# Reading a three-helix binder against a thioesterase domain

## The surface beneath the binder

The target was a thioesterase domain-containing protein from Sphingomonadales, and the binder was an 85-residue minibinder. It covered a largely greasy, aromatic surface built from helices, strands and loops. Structures and binding changes alike came from a structure prediction model; nothing was measured.

Target sequence: MSDRTNTGQPSNKQPTKFDPKSVHKFLGKIGHGGFLDMGFEGHGDDWVELSLNWREDLVADAKNGVLASSVVISLMDNACSIAIWNKVQEFRPQVTMDLRVDYLRPSPKGAKIFGRGICYHVTRRIGFVRGVAHNGDIDSPLAHVSGTFIRLPGGF

Starting binder sequence: HHDDEDEEIVEEIRELLRQAVALYREVVEAGRMTPEQREEFDRLREEIHRKLAEIRGPEAFLIVAAYLRILLFIRIVLRKIVENQ

Co-folded model of the target and the binder:
């Protein structure tokens, strides 16, 4: 980037200030989309479920084998975004507006984790979601999630 | 100018993604993915990632990031179909 401090244009300012270094880091995470190697477990009318295998390189707490919170967030962000597409049967580009995560307990060492995303309401411009992260028993969750996605024009 | 270049790149990525979605729908309809379809999907993915590296501005990046989420989902489902065939 020619100017990493590329001064934020007024129309581009978000609640958090634009920082070219942050964008580049986020782009790296998106570019490693296959890095998490997520699996597709199933779907219903308004939900989808994704999975993610435990890996040592995804661990934040090496002693207890707890997966990084960013890994759980990524799983849930994707499951929830996909739940909207599943409900509307159209691939609209979507941007996370808000995703709140209540962590209930740490991921067990070695455990495959699952993320069930649920689209409970959709408007032209916004998808509303909730979700559950778990390690095999959805009634004993690792985390609860709720949030919203902005739906952009130009669907497929 | 930078904004114009980004817009062109975004449109190129959008067209590649349109082709990937069309391929995805063919595979889902058939319930099978041929070796030729797999090779084409890999080509589309590689080209999209190559063009992504050229994005300079935050607005274009945000749009393309949204497109990459679609591509990720497609890949996840196609993998499941291949595993089951």

In the starting model, binder helix 1 lay along the target's F91 and F156, with R14 and R25 hydrogen-bonding to the backbone of G154 and F156. Helix 3 did most of the work. F61 sat against V23, F26 and L27, while I70 and F73 met W85 and F91. R69 formed a salt bridge with D77, and R79 formed one with D37. Helix 2 contributed mainly L52, against L27.

## Helix 1 and the middle of helix 3

The first mutant carried three substitutions, R25L, L68I and L72V. R25L, L68I and L72V / the target: unfavorable, by prediction. R25 had hydrogen-bonded to the backbone of F156, L68 had touched I30, and L72 had only grazed G33 and M38. The model could no longer place the binder with confidence, so the new contacts are unknown. Leucine cannot replace arginine's hydrogen bond, which may have contributed, but the three changes were not separated.

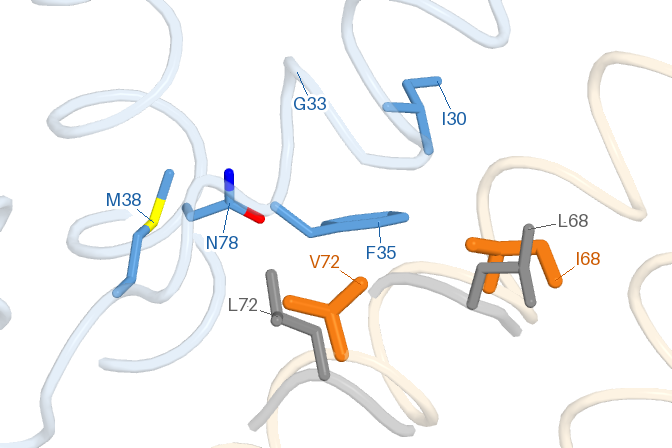
L72V and L68I with target residues I30, G33, F35, M38 and N78; old side chains are gray, new ones orange and target residues blue. Each close-up shows one of several predicted models, with close polar atoms joined by dashes; only those that persist from model to model count as bonds in the text.

The next mutant combined L17P and Y24I on helix 1 with H49R on helix 2. Judged against the current lead, still the starting design, the trio was predicted to confer far weaker binding to the target. L17 had rested on F156 and Y24 on F91, whereas H49 had no steady partner. No reliable pose emerged. Proline is a poor fit within a helix, so L17P plausibly hurt, though the blame cannot be assigned from this mutant alone.

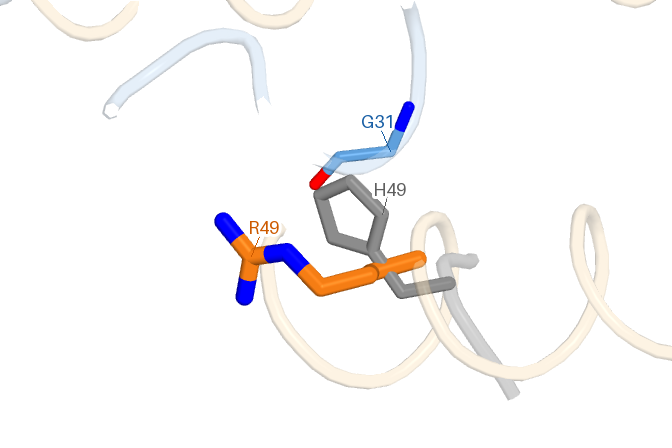
H49R near target residue G31, with the variant laid onto the earlier design's pose.

## The patch around P93, F91 and W85

A66Y was a single substitution on helix 3. The mutation was predicted to compromise affinity for the target severely. A66 had been a small residue against P93, and with tyrosine the model lost its grip on the binding pose. The likely reason is size: a bulky ring had to fit where a methyl group had been.

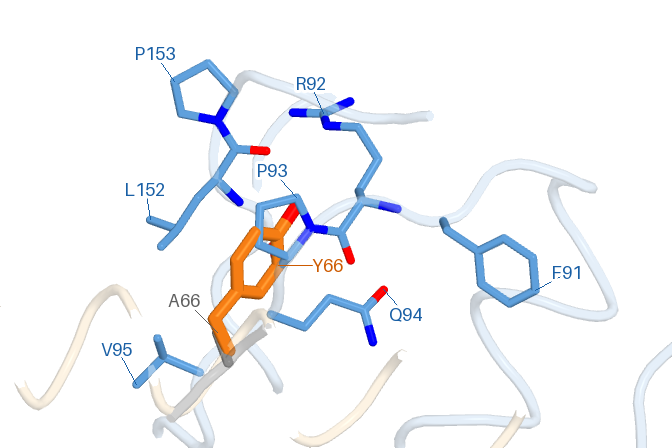
A66Y with target residues F91, R92, P93, Q94, V95, L152 and P153, the variant laid onto the earlier design's pose.

Another mutant joined R18T on helix 1 to P58F and F73L on helix 3. R18T, P58F and F73L / the target: strongly unfavorable in the model. R18 had lain against F156, P58 against F18, and F73 among F40, I82, W85 and F91. Where these side chains went afterwards could not be read with any certainty. F73L removed an aromatic ring from an aromatic-rich patch, a plausible cost, but one entangled with the other two changes.

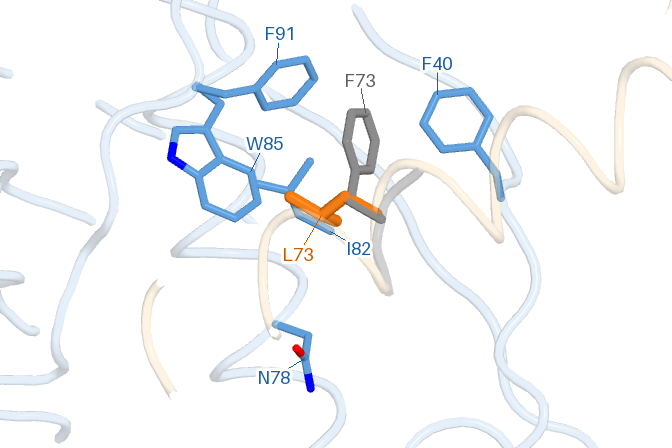
F73L with target residues F40, N78, I82, W85 and F91, the variant laid onto the earlier design's pose.

Y24D changed helix 1 alone. Judged against the current lead, it was predicted to confer far poorer binding to the target. Y24 had offered its ring to F91; aspartate offers a short, negatively charged group instead, and the predicted complex became unreliable. An acid is probably a poor partner for a phenylalanine.

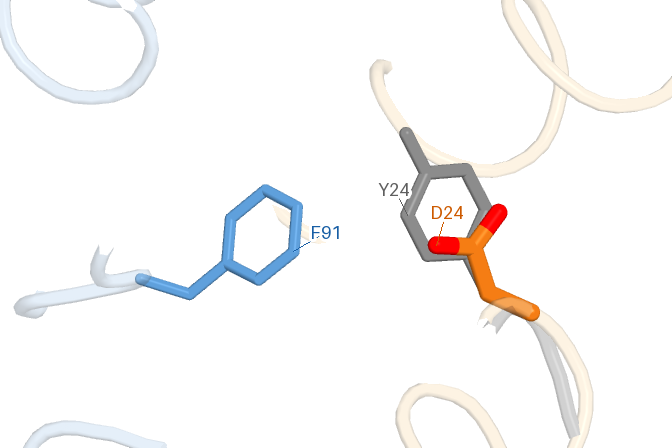
Y24D with target residue F91, the variant laid onto the earlier design's pose.

R18Y, I70V and F73D then came together. The triple mutation was predicted to compromise affinity for the target heavily. R18 had touched F156, I70 had met W85, F91 and F156, and F73 had filled the space among F40, I82, W85 and F91. Again the binder had no dependable placement. Putting a charge at position 73, amid greasy residues, is the most suspect change, but this mutant does not isolate it.

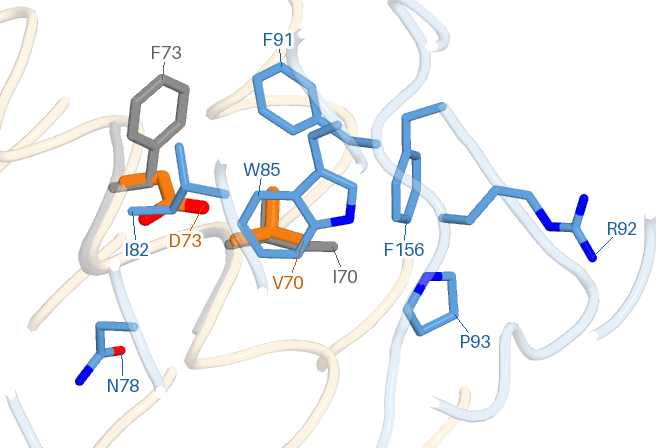
I70V and F73D with target residues N78, I82, W85, F91, R92, P93 and F156, the variant laid onto the earlier design's pose.

## The strand edge at M38 to L50

I76M was a lone substitution on helix 3. I76M / the target: favorable, as predicted, and it became the current lead. I76 had contacted M38, G39 and F40. M76 kept M38 and G39 and exchanged F40 for L50. Methionine is longer and more flexible than isoleucine while still nonpolar, which probably suited this greasy edge.

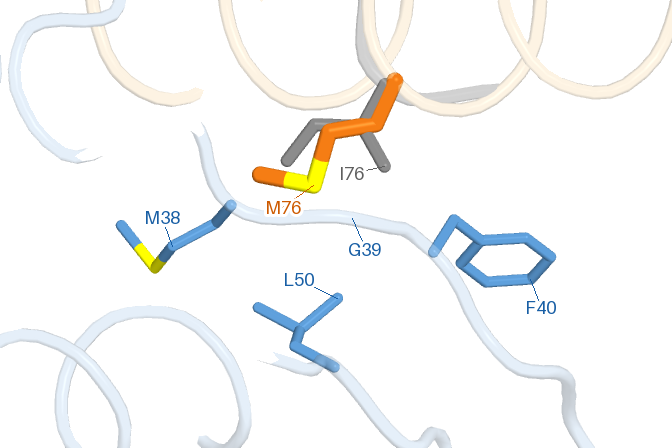
I76M with target residues M38, G39, F40 and L50.

## Around D77 and W85

On that lead, the next mutant took R14Q and R25A on helix 1 with R69Y on helix 3. Judged against the current lead, the set was predicted to confer much weaker binding to the target. The binder settled in a different pose. Q14 lost the backbone hydrogen bond to G154, A25 retained only a marginal touch on F18, and Y69 met W85, P93 and F156 and hydrogen-bonded to the backbone of Q94. Those new contacts did not make up the deficit. Tyrosine cannot form arginine's salt bridge with D77, a likely part of the loss, though all three changes arrived at once.

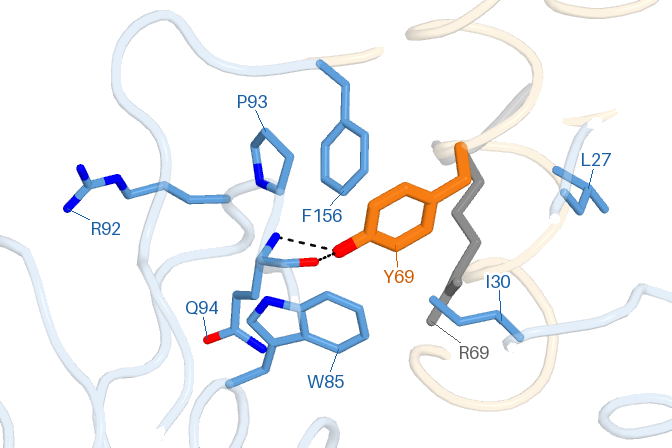
R69Y with target residues L27, I30, W85, R92, P93, Q94 and F156, the old binder laid onto the new pose.

R69T tested the same position alone. The mutation was predicted to compromise affinity for the target, though less drastically. T69 still touched W85 but lost the salt bridge with D77; elsewhere, K80 lost its contact with F40. Threonine carries no charge, so the missing partner for D77 is the simplest explanation.

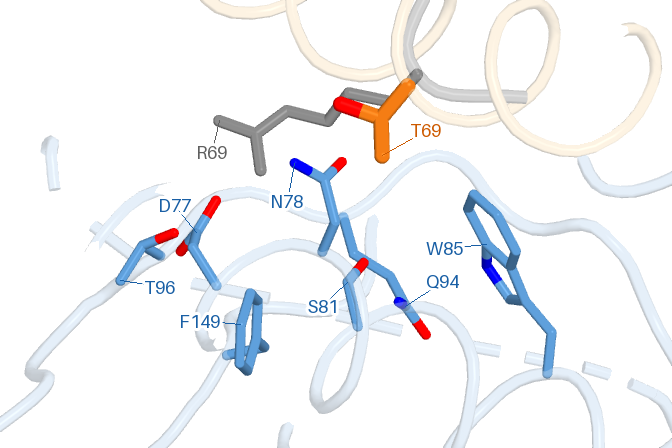
R69T with target residues D77, N78, S81, W85, Q94, T96 and F149.

## The P93 and F156 side, and the V23 to L27 helix

Y67Q changed one residue of helix 3. Y67Q / the target: highly unfavorable in the prediction. Y67 had sat against both P93 and F156, and with glutamine the model found no convincing pose. Losing an aromatic ring for a polar, uncharged side chain probably weakened this nonpolar contact.

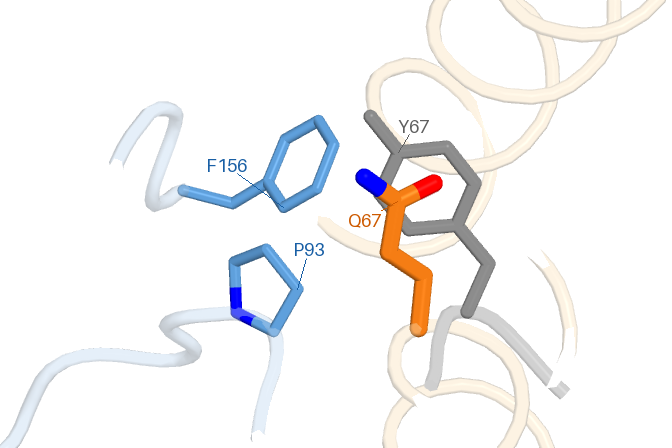
Y67Q with target residues P93 and F156, the variant laid onto the earlier design's pose.

F61Y lay toward the start of helix 3. Judged against the current lead, it was predicted to confer essentially no change in binding to the target, and the lead stood. F61 had touched V23, H24 and L27; Y61 held V23 and L27 and traded H24 for F18, while K80 again lost F40. Tyrosine keeps the aromatic ring, which may be why so little changed.

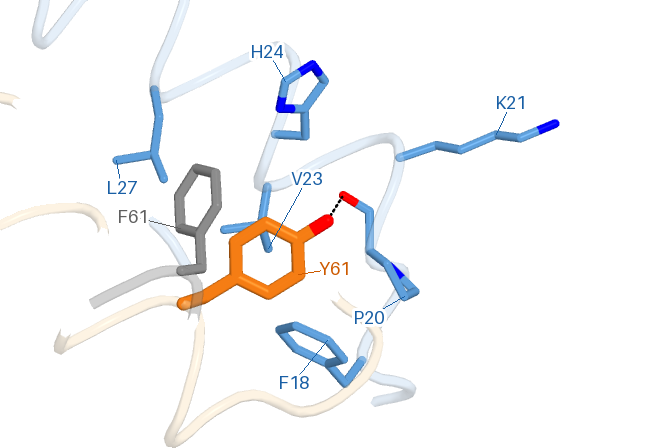
F61Y with target residues F18, P20, K21, V23, H24 and L27.

## The glycines at G31 to G34

L72N was a single helix 3 substitution. The mutation was predicted to boost affinity for the target, and it joined I76M in the current lead. L72 had made only fleeting contact with G31, G33 and G34, whereas N72 hydrogen-bonded to the backbone of G31. A polar side chain probably had more to offer here than a greasy one, since glycines present little besides backbone.

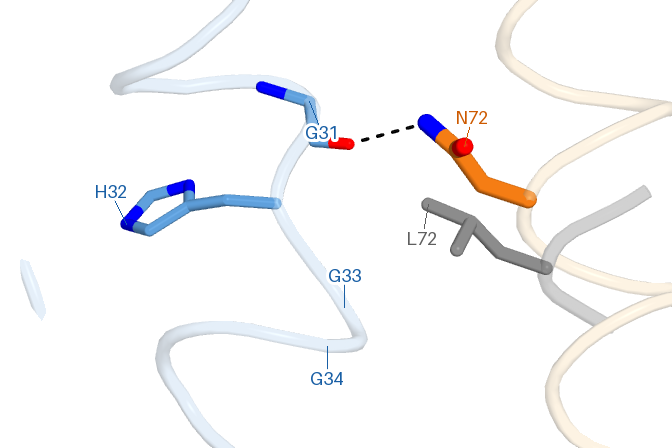
L72N with target residues G31, H32, G33 and G34.

## Back to the aromatic patch

L62I, I70L and I74Y all fell on helix 3. L62I, I70L and I74Y / the target: very unfavorable, again by prediction. L62 had touched V95, I70 had met W85, F91, P93 and F156, and I74 had touched F91. The variant's pose was too uncertain to interpret. I74Y brought the largest change in size and may have crowded the patch, but no single substitution can be held responsible.

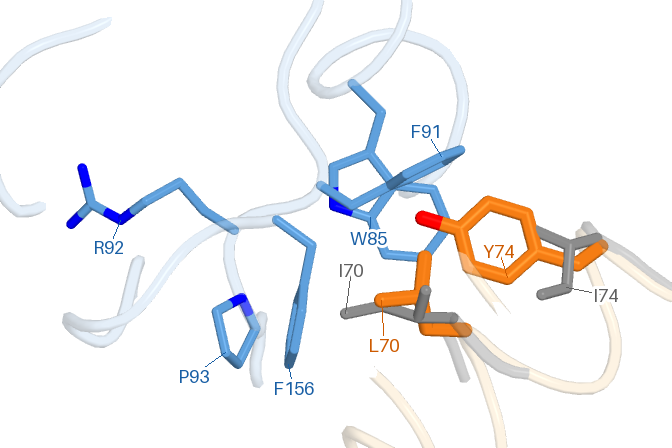
I70L and I74Y with target residues W85, F91, R92, P93 and F156, the variant laid onto the earlier design's pose.

## Helix 2 and the ends of helix 3

The next mutant paired L52F on helix 2 with F61Y and Y67W on helix 3. Judged against the current lead, the combination was predicted to confer diminished binding to the target. F52 kept L27 but lost H24, Y61 kept V23 and L27 but lost F18, and W67 still met P93 and F156. V77 gained F40, while R69 lost W85 and I70 lost P93. F61Y had been neutral alone in the earlier lead, so suspicion shifts to the two larger aromatics, without deciding between them.

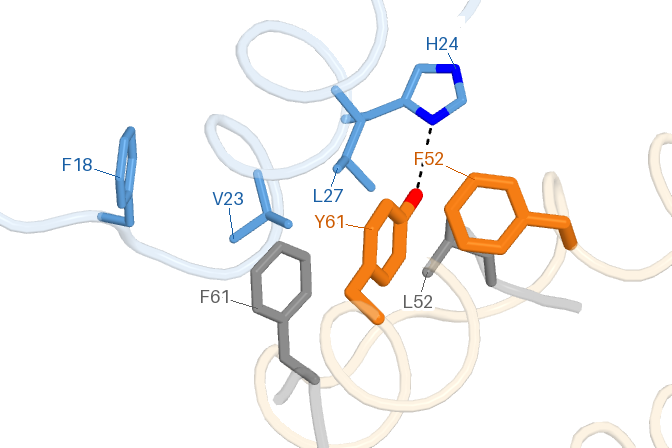
F61Y and L52F with target residues F18, V23, H24 and L27.

R38Q and R45S on helix 2 came with V77I on helix 3. The triple mutation was predicted to boost affinity for the target, and all three substitutions entered the current lead. Positions 38 and 45 had no steady target contact before or after. V77 had none in the lead, but I77 reached F40. The slightly larger nonpolar side chain is a reasonable explanation, though the helix 2 changes could have contributed indirectly.

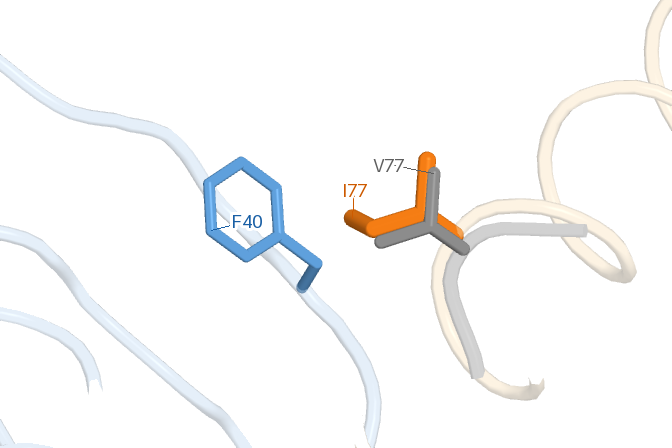
V77I with target residue F40.

D6A on helix 1 was combined with F61Q and A65S on helix 3. D6A, F61Q and A65S / the target: no appreciable effect predicted, so the lead was retained. D6 had no steady contact, and A65 lost a faint one with L27. F61 gave up V23, F26 and L27 entirely, and contacts from H49, L52 and P58 disappeared too. The contacts do not explain why the prediction held steady.

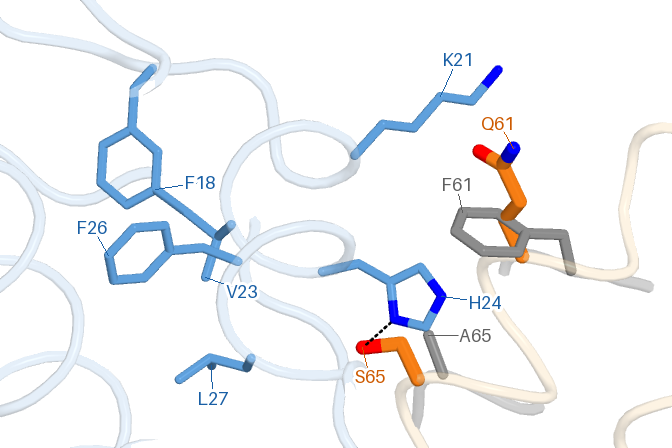
F61Q and A65S with target residues F18, K21, V23, H24, F26 and L27.

## The assembled interface

The best design overall was therefore the lead carrying I76M, L72N, R38Q, R45S and V77I. It was predicted to bind far better than the start, with a confident interface.

Final binder sequence: HHDDEDEEIVEEIRELLRQAVALYREVVEAGRMTPEQQEEFDRLSEEIHRKLAEIRGPEAFLIVAAYLRILNFIRMILRKIVENQ

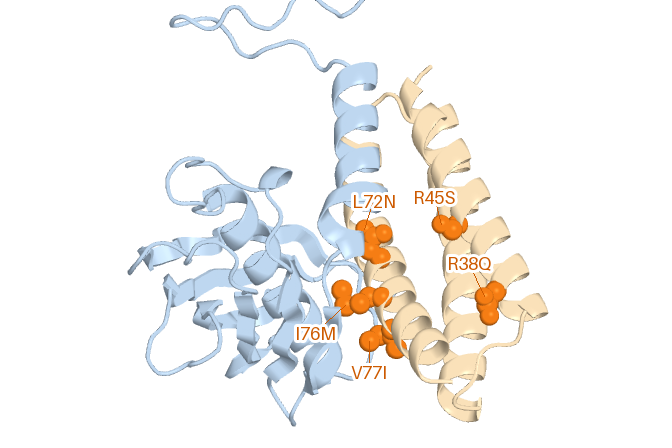
The whole final complex, with the target pale blue, the binder pale orange and the side chains that differ from the start shown as orange spheres.

In this model N72 was listed against F35 rather than hydrogen-bonded to G31, so the explanation for L72N remains tentative. R69 kept its salt bridge with D77.

## What this target wants from a binder

The predictions favor an aromatic, nonpolar helix face with a few well-placed polar groups. Position 24 needs a ring for F91: aspartate alone was very costly. Position 67 likewise wants tyrosine against P93 and F156; glutamine failed badly, and tryptophan appeared only in a weaker combination. Position 66 should stay small beside P93. Position 69 needs arginine for D77 and W85, since threonine lost ground alone and tyrosine did so in company.

At the strand edge, methionine at 76 is favored, and isoleucine at 77 is promising but was never tested alone. Asparagine suits position 72. Isoleucine at 70 and phenylalanine at 73 are best left in place, although every change there came with others. Position 61 looks forgiving: tyrosine was neutral alone, and glutamine was neutral within a group. Above all, the predictions advise against putting acids opposite the target's aromatics, or bulk where a small residue already fits.